# Side-chain swaps in a nanobody aimed at ribosome-binding factor A

The target is ribosome-binding factor A from Terriglobia: MDHRTERISEAIREEIGELIEYEMSDPRIDGVVVTDVQVAPDKRRAIVRIAVTTSPDAKPALAALEHGKSYLKRELAKRLDMYRIPDLHFEADSTAMLGDRLPHLLRRIKKGRPRDAETDASKKAVE

The starting nanobody, numbered sequentially along the chain: DVQLQASGGGSVQAGGSLRLSCVASQNISDFINMGWYRQVPGSQRERVALIDDDGTHYAGSVEGRFTISRDNAKNSIYLQMNNLKPEDSAVYYCRALYSRVYWGQGTQVTVSS

Backbone model:
């Protein structure tokens, strides 16, 4: 039962992450990582939490994502074949453990992305 | 991880019928939606039919000729394709949404005039 909400949340997280990484070129979202998506039980709202690895200030990234909200909803509907996509609400992930979670989240998100052949992984993963 | 295996493609004359099958490695009652897509070389993959909690949905070009169905006991969906036309020739793919999108391998459908 709540498993459907969890599956939708995970699907949205994956697709928004790929859209931010591969389809959006606004410089304000460079370094943005989607850390969590929580779809409400009635499926009308989704909270999308982000971290910004290139800046301590998430406000420019949040503004860019709010500006692109209609585009993101349209792309999600196409990619997931869902008629009803929850309204997206973006916020910064302010947990004290954010730095510790980023390498794990990046591995889950980077599926399919071409990697620079001679990349050093130390700082590259989030730039 | 969800594995999808599509089968049932082949060659038929125009006006003929084929039935495609797609078997999933997990209980399909847990999926958000499942469907069939098709692609000809050089074109984008086109949605043909979709089944979800609200029912069935079809591309206009196949409505009335194709029927998608689901059999939960066999973890399968099917595409019954009747009155086939040469323009239905394509590689057909099964697709499912679970916690992410999964695709099956294609099965070729060729309709001769």
């Amino acid at each position: 039962m709540d498993h459907r909400t969890e599956r939708i949340s995970e699907a949205i997280r994956e697709e928004i992450g790929e859209l931010i990484e591969y389809e959006m070129s606004d410089p304000r979202i460079d370094g943005v990582v989607v850390t969590d998506v929580q779809v409400a039980p009635d499926k009308r709202r989704a909270i999308v939490r982000i971290a910004v690895t290139t800046s301590p200030d998430a406000k420019p990234a949040l503004a860019a994502l709010e500006h692109g909200k209609s585009y993101l909803k349209r792309e999600l509907a196409k990619r997931l074949d869902m008629y009803r996509i929850p309204d997206l609400h973006f916020e910064a992930d302010s947990t004290a453990m954010l730095g510790d979670r980023l390498p794990h989240l990046l591995r889950r998100i980077k599926k399919g992305r071409p990697r620079d052949a001679e990349t050093d992984a130390s700082k590259k993963a989030v730039e | 991880d969800v594995q999808l295996q599509a089968s049932g493609g082949g060659s038929v004359q125009a006006g003929g019928s084929l039935r495609l099958s797609c078997v999933a490695s997990q209980n399909i009652s847990d999926f958000i939606n499942m469907g069939w897509y098709r692609q000809v070389p050089g074109s984008q993959r086109e949605r043909v039919a979709l089944i979800d909690d609200d029912g069935t949905h079809y591309a206009g070009s196949v409505e009335g000729r194709f029927t998608i169905s689901r059999d939960n006991a066999k973890n399968s969906i099917y595409l019954q394709m009747n009155n086939l036309k040469p323009e239905d020739s394509a590689v057909y793919y099964c697709r499912a949404l679970y916690s992410r999108v999964y695709w099956g391998q294609g099965t070729q459908v060729t309709v001769s005039s």

Every structure and binding effect here is a computer prediction, not a measurement.

## The binding loops along the target's helix

Round 1 makes two swaps in CDR1, D30A and I32T, with no predicted change in binding. The binder settles differently, and its backbone hydrogen bond at position 30 moves from target R7 to R4. Where I32 rests against target R4 and I8, the smaller threonine meets M82. These new contacts may offset the old ones, and the starting design remains the baseline.

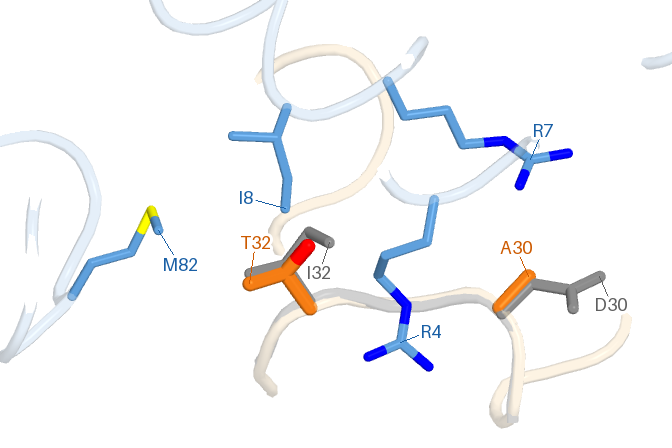
D30A and I32T near target R4, R7, I8 and M82, with old side chains in gray, new ones in orange and target residues in blue. Only one of the repeated predictions is pictured each time, with dashes for its possible hydrogen bonds; some don't hold up in repeat predictions, and the text doesn't count them.

Round 2 tries S99E in CDR3, which is computed to be neutral. The serine touches target E10 and shares a backbone hydrogen bond with A11. Glutamate loses that bond but lies against both R7 and E10, a mixed neighborhood for a negative charge. It is not kept.

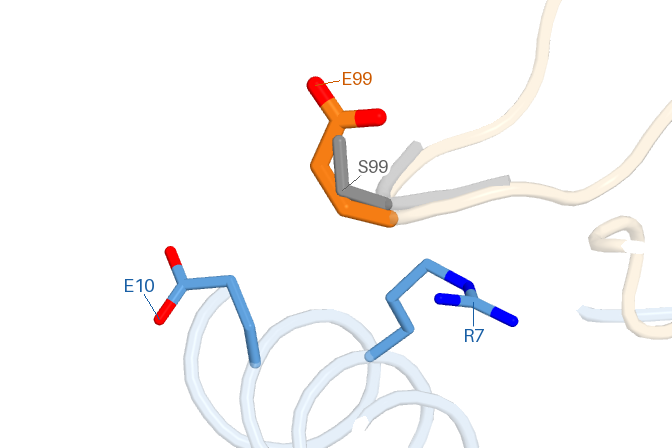
S99E beside target R7 and E10, with the old binder overlaid on the new pose.

In round 3, D30L with N33P brings a large predicted loss and no reliable binding arrangement. In the baseline, binder D30 makes a backbone hydrogen bond to target R7, while N33 bonds to the backbone of L80 and D81. Proline lacks asparagine's side-chain amide and restricts the loop's shape, a plausible cause, though leucine may contribute.

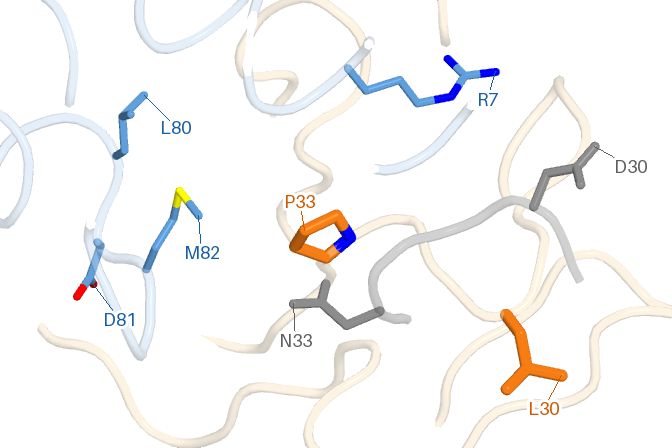
D30L and N33P near target R7, L80, D81 and M82.

R100H, the CDR3 swap in round 4, is predicted to bind about as well as the baseline. Arginine's salt bridge with target E14 gives way to a hydrogen bond and close contact from histidine, and the binder repositions. A full positive charge seems optional here, but R100 stays.

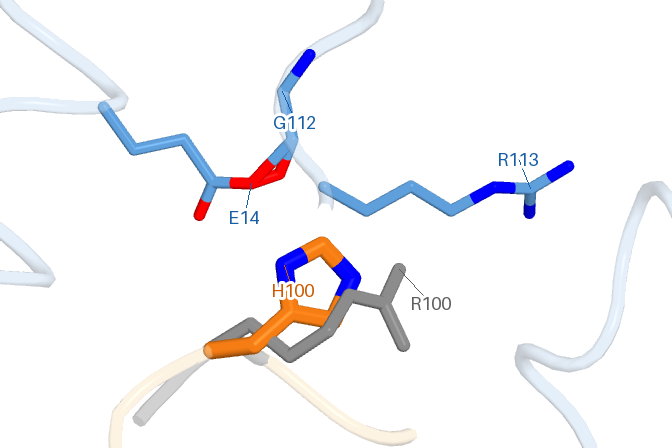
R100H near target E14, G112 and R113, with the old binder overlaid on the new pose.

Round 5 combines H57I in CDR2 with R100Q, and the pair is computed to be strongly unfavorable. The swaps remove a ring that lies against target Y83 and the charge that pairs with E14. No dependable complex emerges, and the two effects cannot be separated.

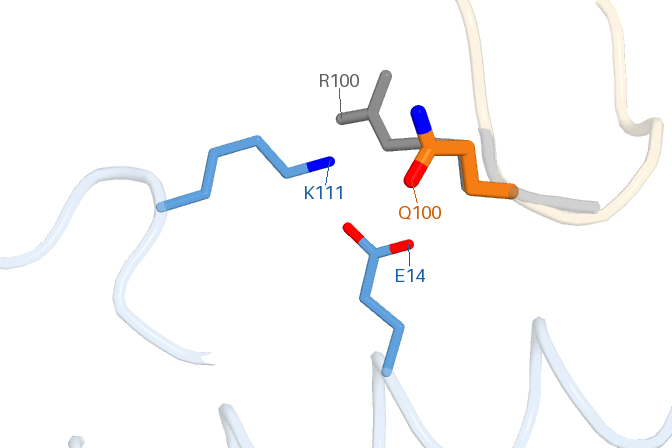
R100Q near target E14 and K111, with the variant placed on the earlier pose.

For round 6, L50F in CDR2 joins S99E, giving neither a predicted gain nor a loss. Phenylalanine keeps leucine's contact with target D81 and also reaches Y83. Binder E99 again lies against R7 and E10, this time retaining the backbone bond to A11. The larger side chains appear to fit without adding much, so both are dropped.

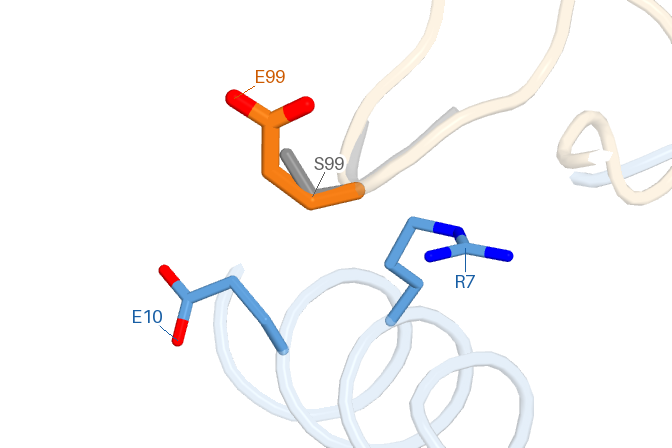
S99E alongside target R7 and E10.

## CDR1 and the target loop around D81

Round 7 pairs S29Q with D30E in CDR1, and the variant is predicted to bind better. The contacts do not explain why. Binder Q29 only grazes target R4, where serine made a backbone hydrogen bond, and E30 keeps the same backbone bond to R7 that aspartate had. Both swaps enter the baseline.

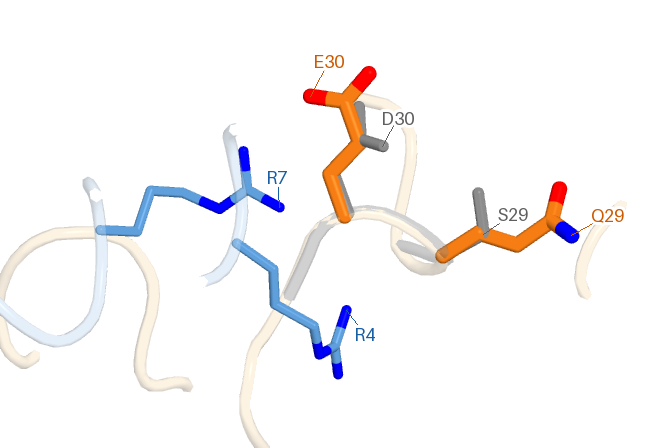
S29Q and D30E near target R4 and R7, with the old binder overlaid on the new pose.

With N33L and R100N, round 8 is predicted to bind much worse, and the binder cannot be placed with confidence. In this baseline R100 merely brushes target E14, R113 and P114, whereas N33 still hydrogen-bonds to the backbone of L80 and D81. Leucine is close to asparagine in size but has no polar side-chain group, making it the likelier culprit, though it is not tested alone.

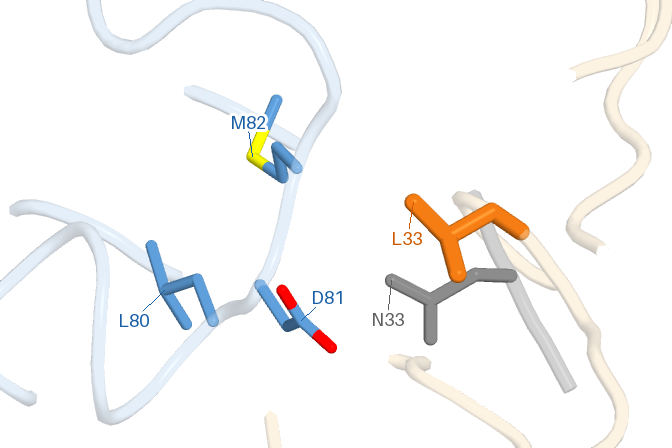
N33L facing target L80, D81 and M82.

Round 9 reverses an earlier swap with E30D, and computed binding is essentially unchanged. Either acid makes the backbone bond to target R7. The binder moves, and its framework residue R47 gains a hydrogen bond to target Y83. Since Q29 is now the only difference from the start, the result points to S29Q as the main source of round 7's predicted gain. The baseline retains E30.

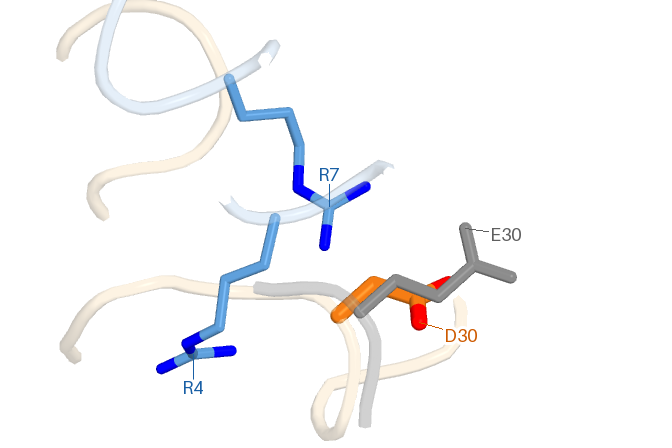
E30D next to target R4 and R7.

In round 10, N33M together with R95K in CDR3 is computed to be highly unfavorable, leaving no trustworthy pose. Both positions grip the same stretch of target: N33 bonds to the backbone of L80 and D81, while R95 bonds to the backbone of R79 and forms a salt bridge with D81. Lysine preserves the charge, but methionine cannot replace asparagine's hydrogen bonds. This round alone cannot assign the loss.

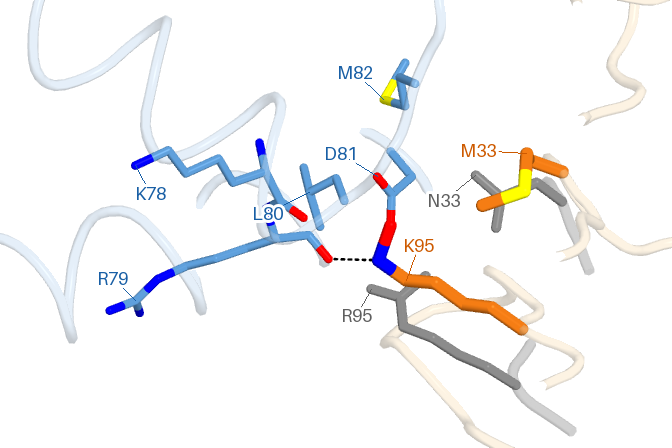
N33M and R95K beside the target stretch from K78 to M82.

Round 11 tests H57Y in CDR2, a predicted loss. Tyrosine rests against target Y83 just as histidine does. Elsewhere, binder I32 trades contact with target R4 for R7, and binder S99 loses touch with R7. The larger ring may nudge the rest of the interface out of its preferred fit, so H57 stays.

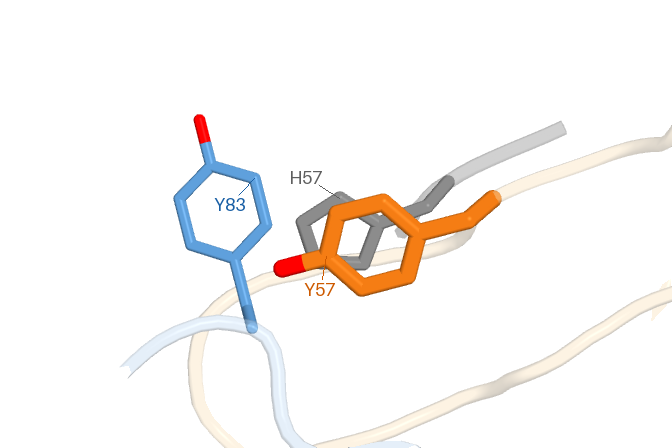
H57Y against target Y83.

I32D, in round 12, is predicted to bind far worse. Isoleucine nestles among target R4, I8 and M82. Aspartate keeps only R4 of these and forms a salt bridge with K43 as the binder reorients. Binder L97 picks up I8, while S99 loses E10. A short, charged side chain probably covers this partly greasy patch poorly, and the new salt bridge does not compensate.

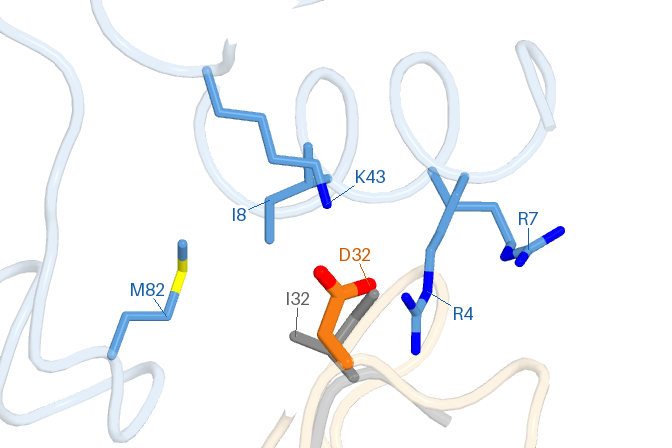
I32D among target R4, R7, I8, K43 and M82.

## CDR3 and its neighbors

Round 13 introduces L97P and Y98F, a steep predicted loss with no credible docking. Binder L97 normally contacts the hydrophobic target residues L80 and M82, and Y98 lies against R7. Proline shortens that reach and constrains the backbone, while phenylalanine removes just a hydroxyl. Proline looks the more disruptive, but neither swap is isolated.

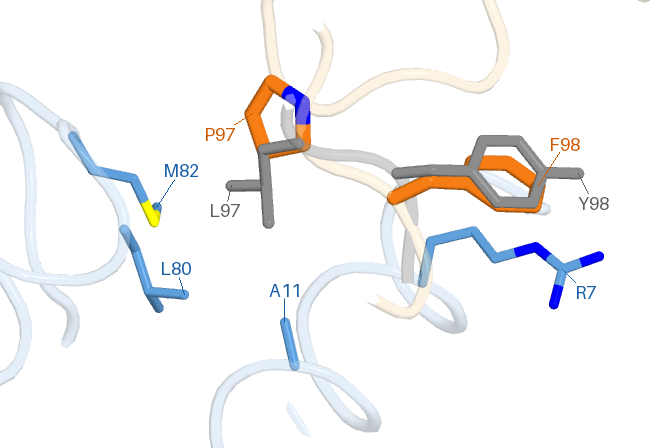
L97P and Y98F near target R7, A11, L80 and M82.

Round 14 takes R95K by itself, and it is computed to be favorable. Lysine keeps the hydrogen bond to the backbone of target R79 and the salt bridge with D81, giving up arginine's additional close packing against D81. Its smaller charged tip may fit more easily at a residue already surrounded by binder Y37, R47 and L50. K95 joins the baseline, and the result implicates N33M in round 10.

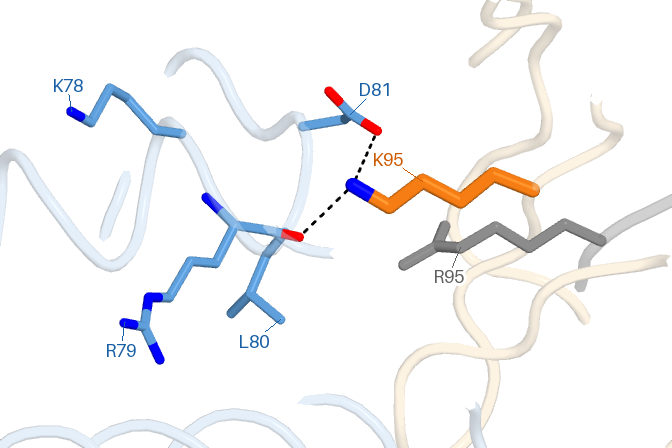
R95K beside target K78, R79, L80 and D81.

S99E returns in round 15, now on the baseline carrying Q29, E30 and K95, and is predicted to bind much worse. Serine touches target R7 and E10 and makes the backbone bond to A11, while the glutamate variant has no convincing pose. The contacts do not explain the contrast with rounds 2 and 6, but the effect seems to depend on the surrounding sequence.

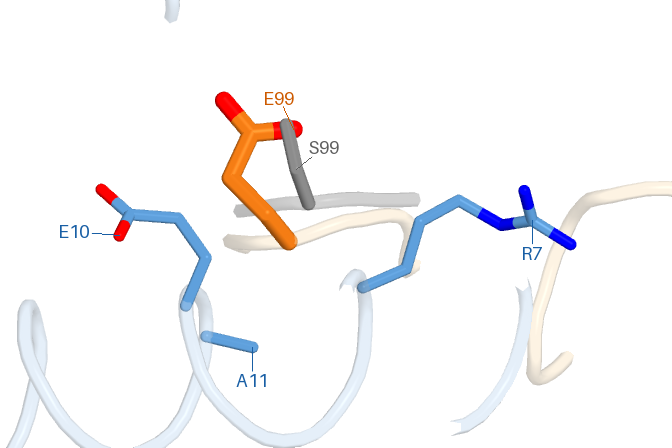
S99E near target R7, E10 and A11, with the variant placed on the earlier pose.

Round 16 couples I32E with S99E, and predicted binding is level with the baseline. In an altered pose, binder E32 replaces isoleucine's backbone bond and packing at target R4 with a salt bridge, and still touches I8. Binder E99 retains serine's contacts. Glutamate's extra length may let it pair its charge while covering I8, which aspartate did not do. I32E appears to offset round 15's loss, but neither swap is adopted.

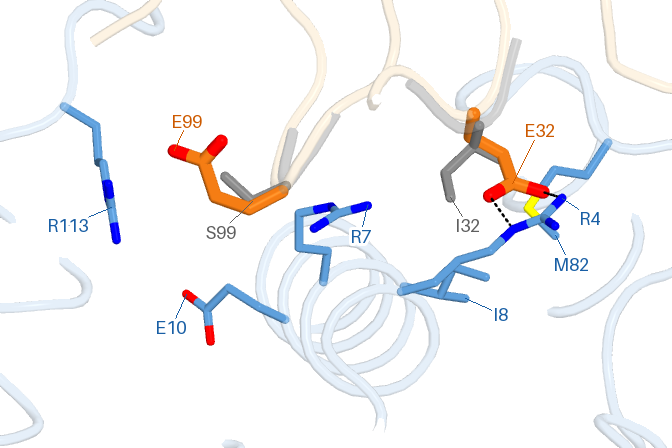
I32E and S99E near target R4, R7, I8, E10, M82 and R113.

## The interface as a whole

The best design comes from round 14 and carries S29Q, D30E and R95K. It has a confidently modelled interface and is predicted to bind far better than the start.

Its sequence is: DVQLQASGGGSVQAGGSLRLSCVASQNIQEFINMGWYRQVPGSQRERVALIDDDGTHYAGSVEGRFTISRDNAKNSIYLQMNNLKPEDSAVYYCKALYSRVYWGQGTQVTVSS

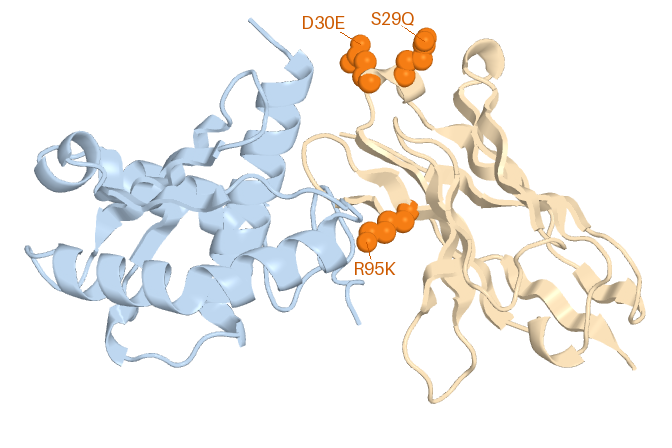
The final complex, with the target in pale blue, the binder in pale orange and the changed side chains as orange spheres.

Around target D81, the predictions favor polar and positive partners. Binder N33 bonds to the target backbone, Y37 adds a hydrogen bond, and R47 and K95 form salt bridges, with lysine preferred over arginine at 95. Close by, the hydrophobic L97 covers target L80 and M82, and H57 suits Y83 better than tyrosine does. Binder D53 and D54, never varied, pair with target R4 and R84.

Along the target's helix, the predictions favor glutamine at binder position 29 and accept either acid at 30. Isoleucine at 32 covers target R4 and I8, Y98 lies against R7, and serine is the dependable choice at 99. Position 100 can meet target E14 with arginine or, in the one background tested, histidine.

The predictions argue against aspartate at 32, tyrosine at 57 and glutamate alone at 99 in the final background. They also discourage replacing N33 with a nonpolar residue or putting proline at 97, although that evidence comes only from paired swaps.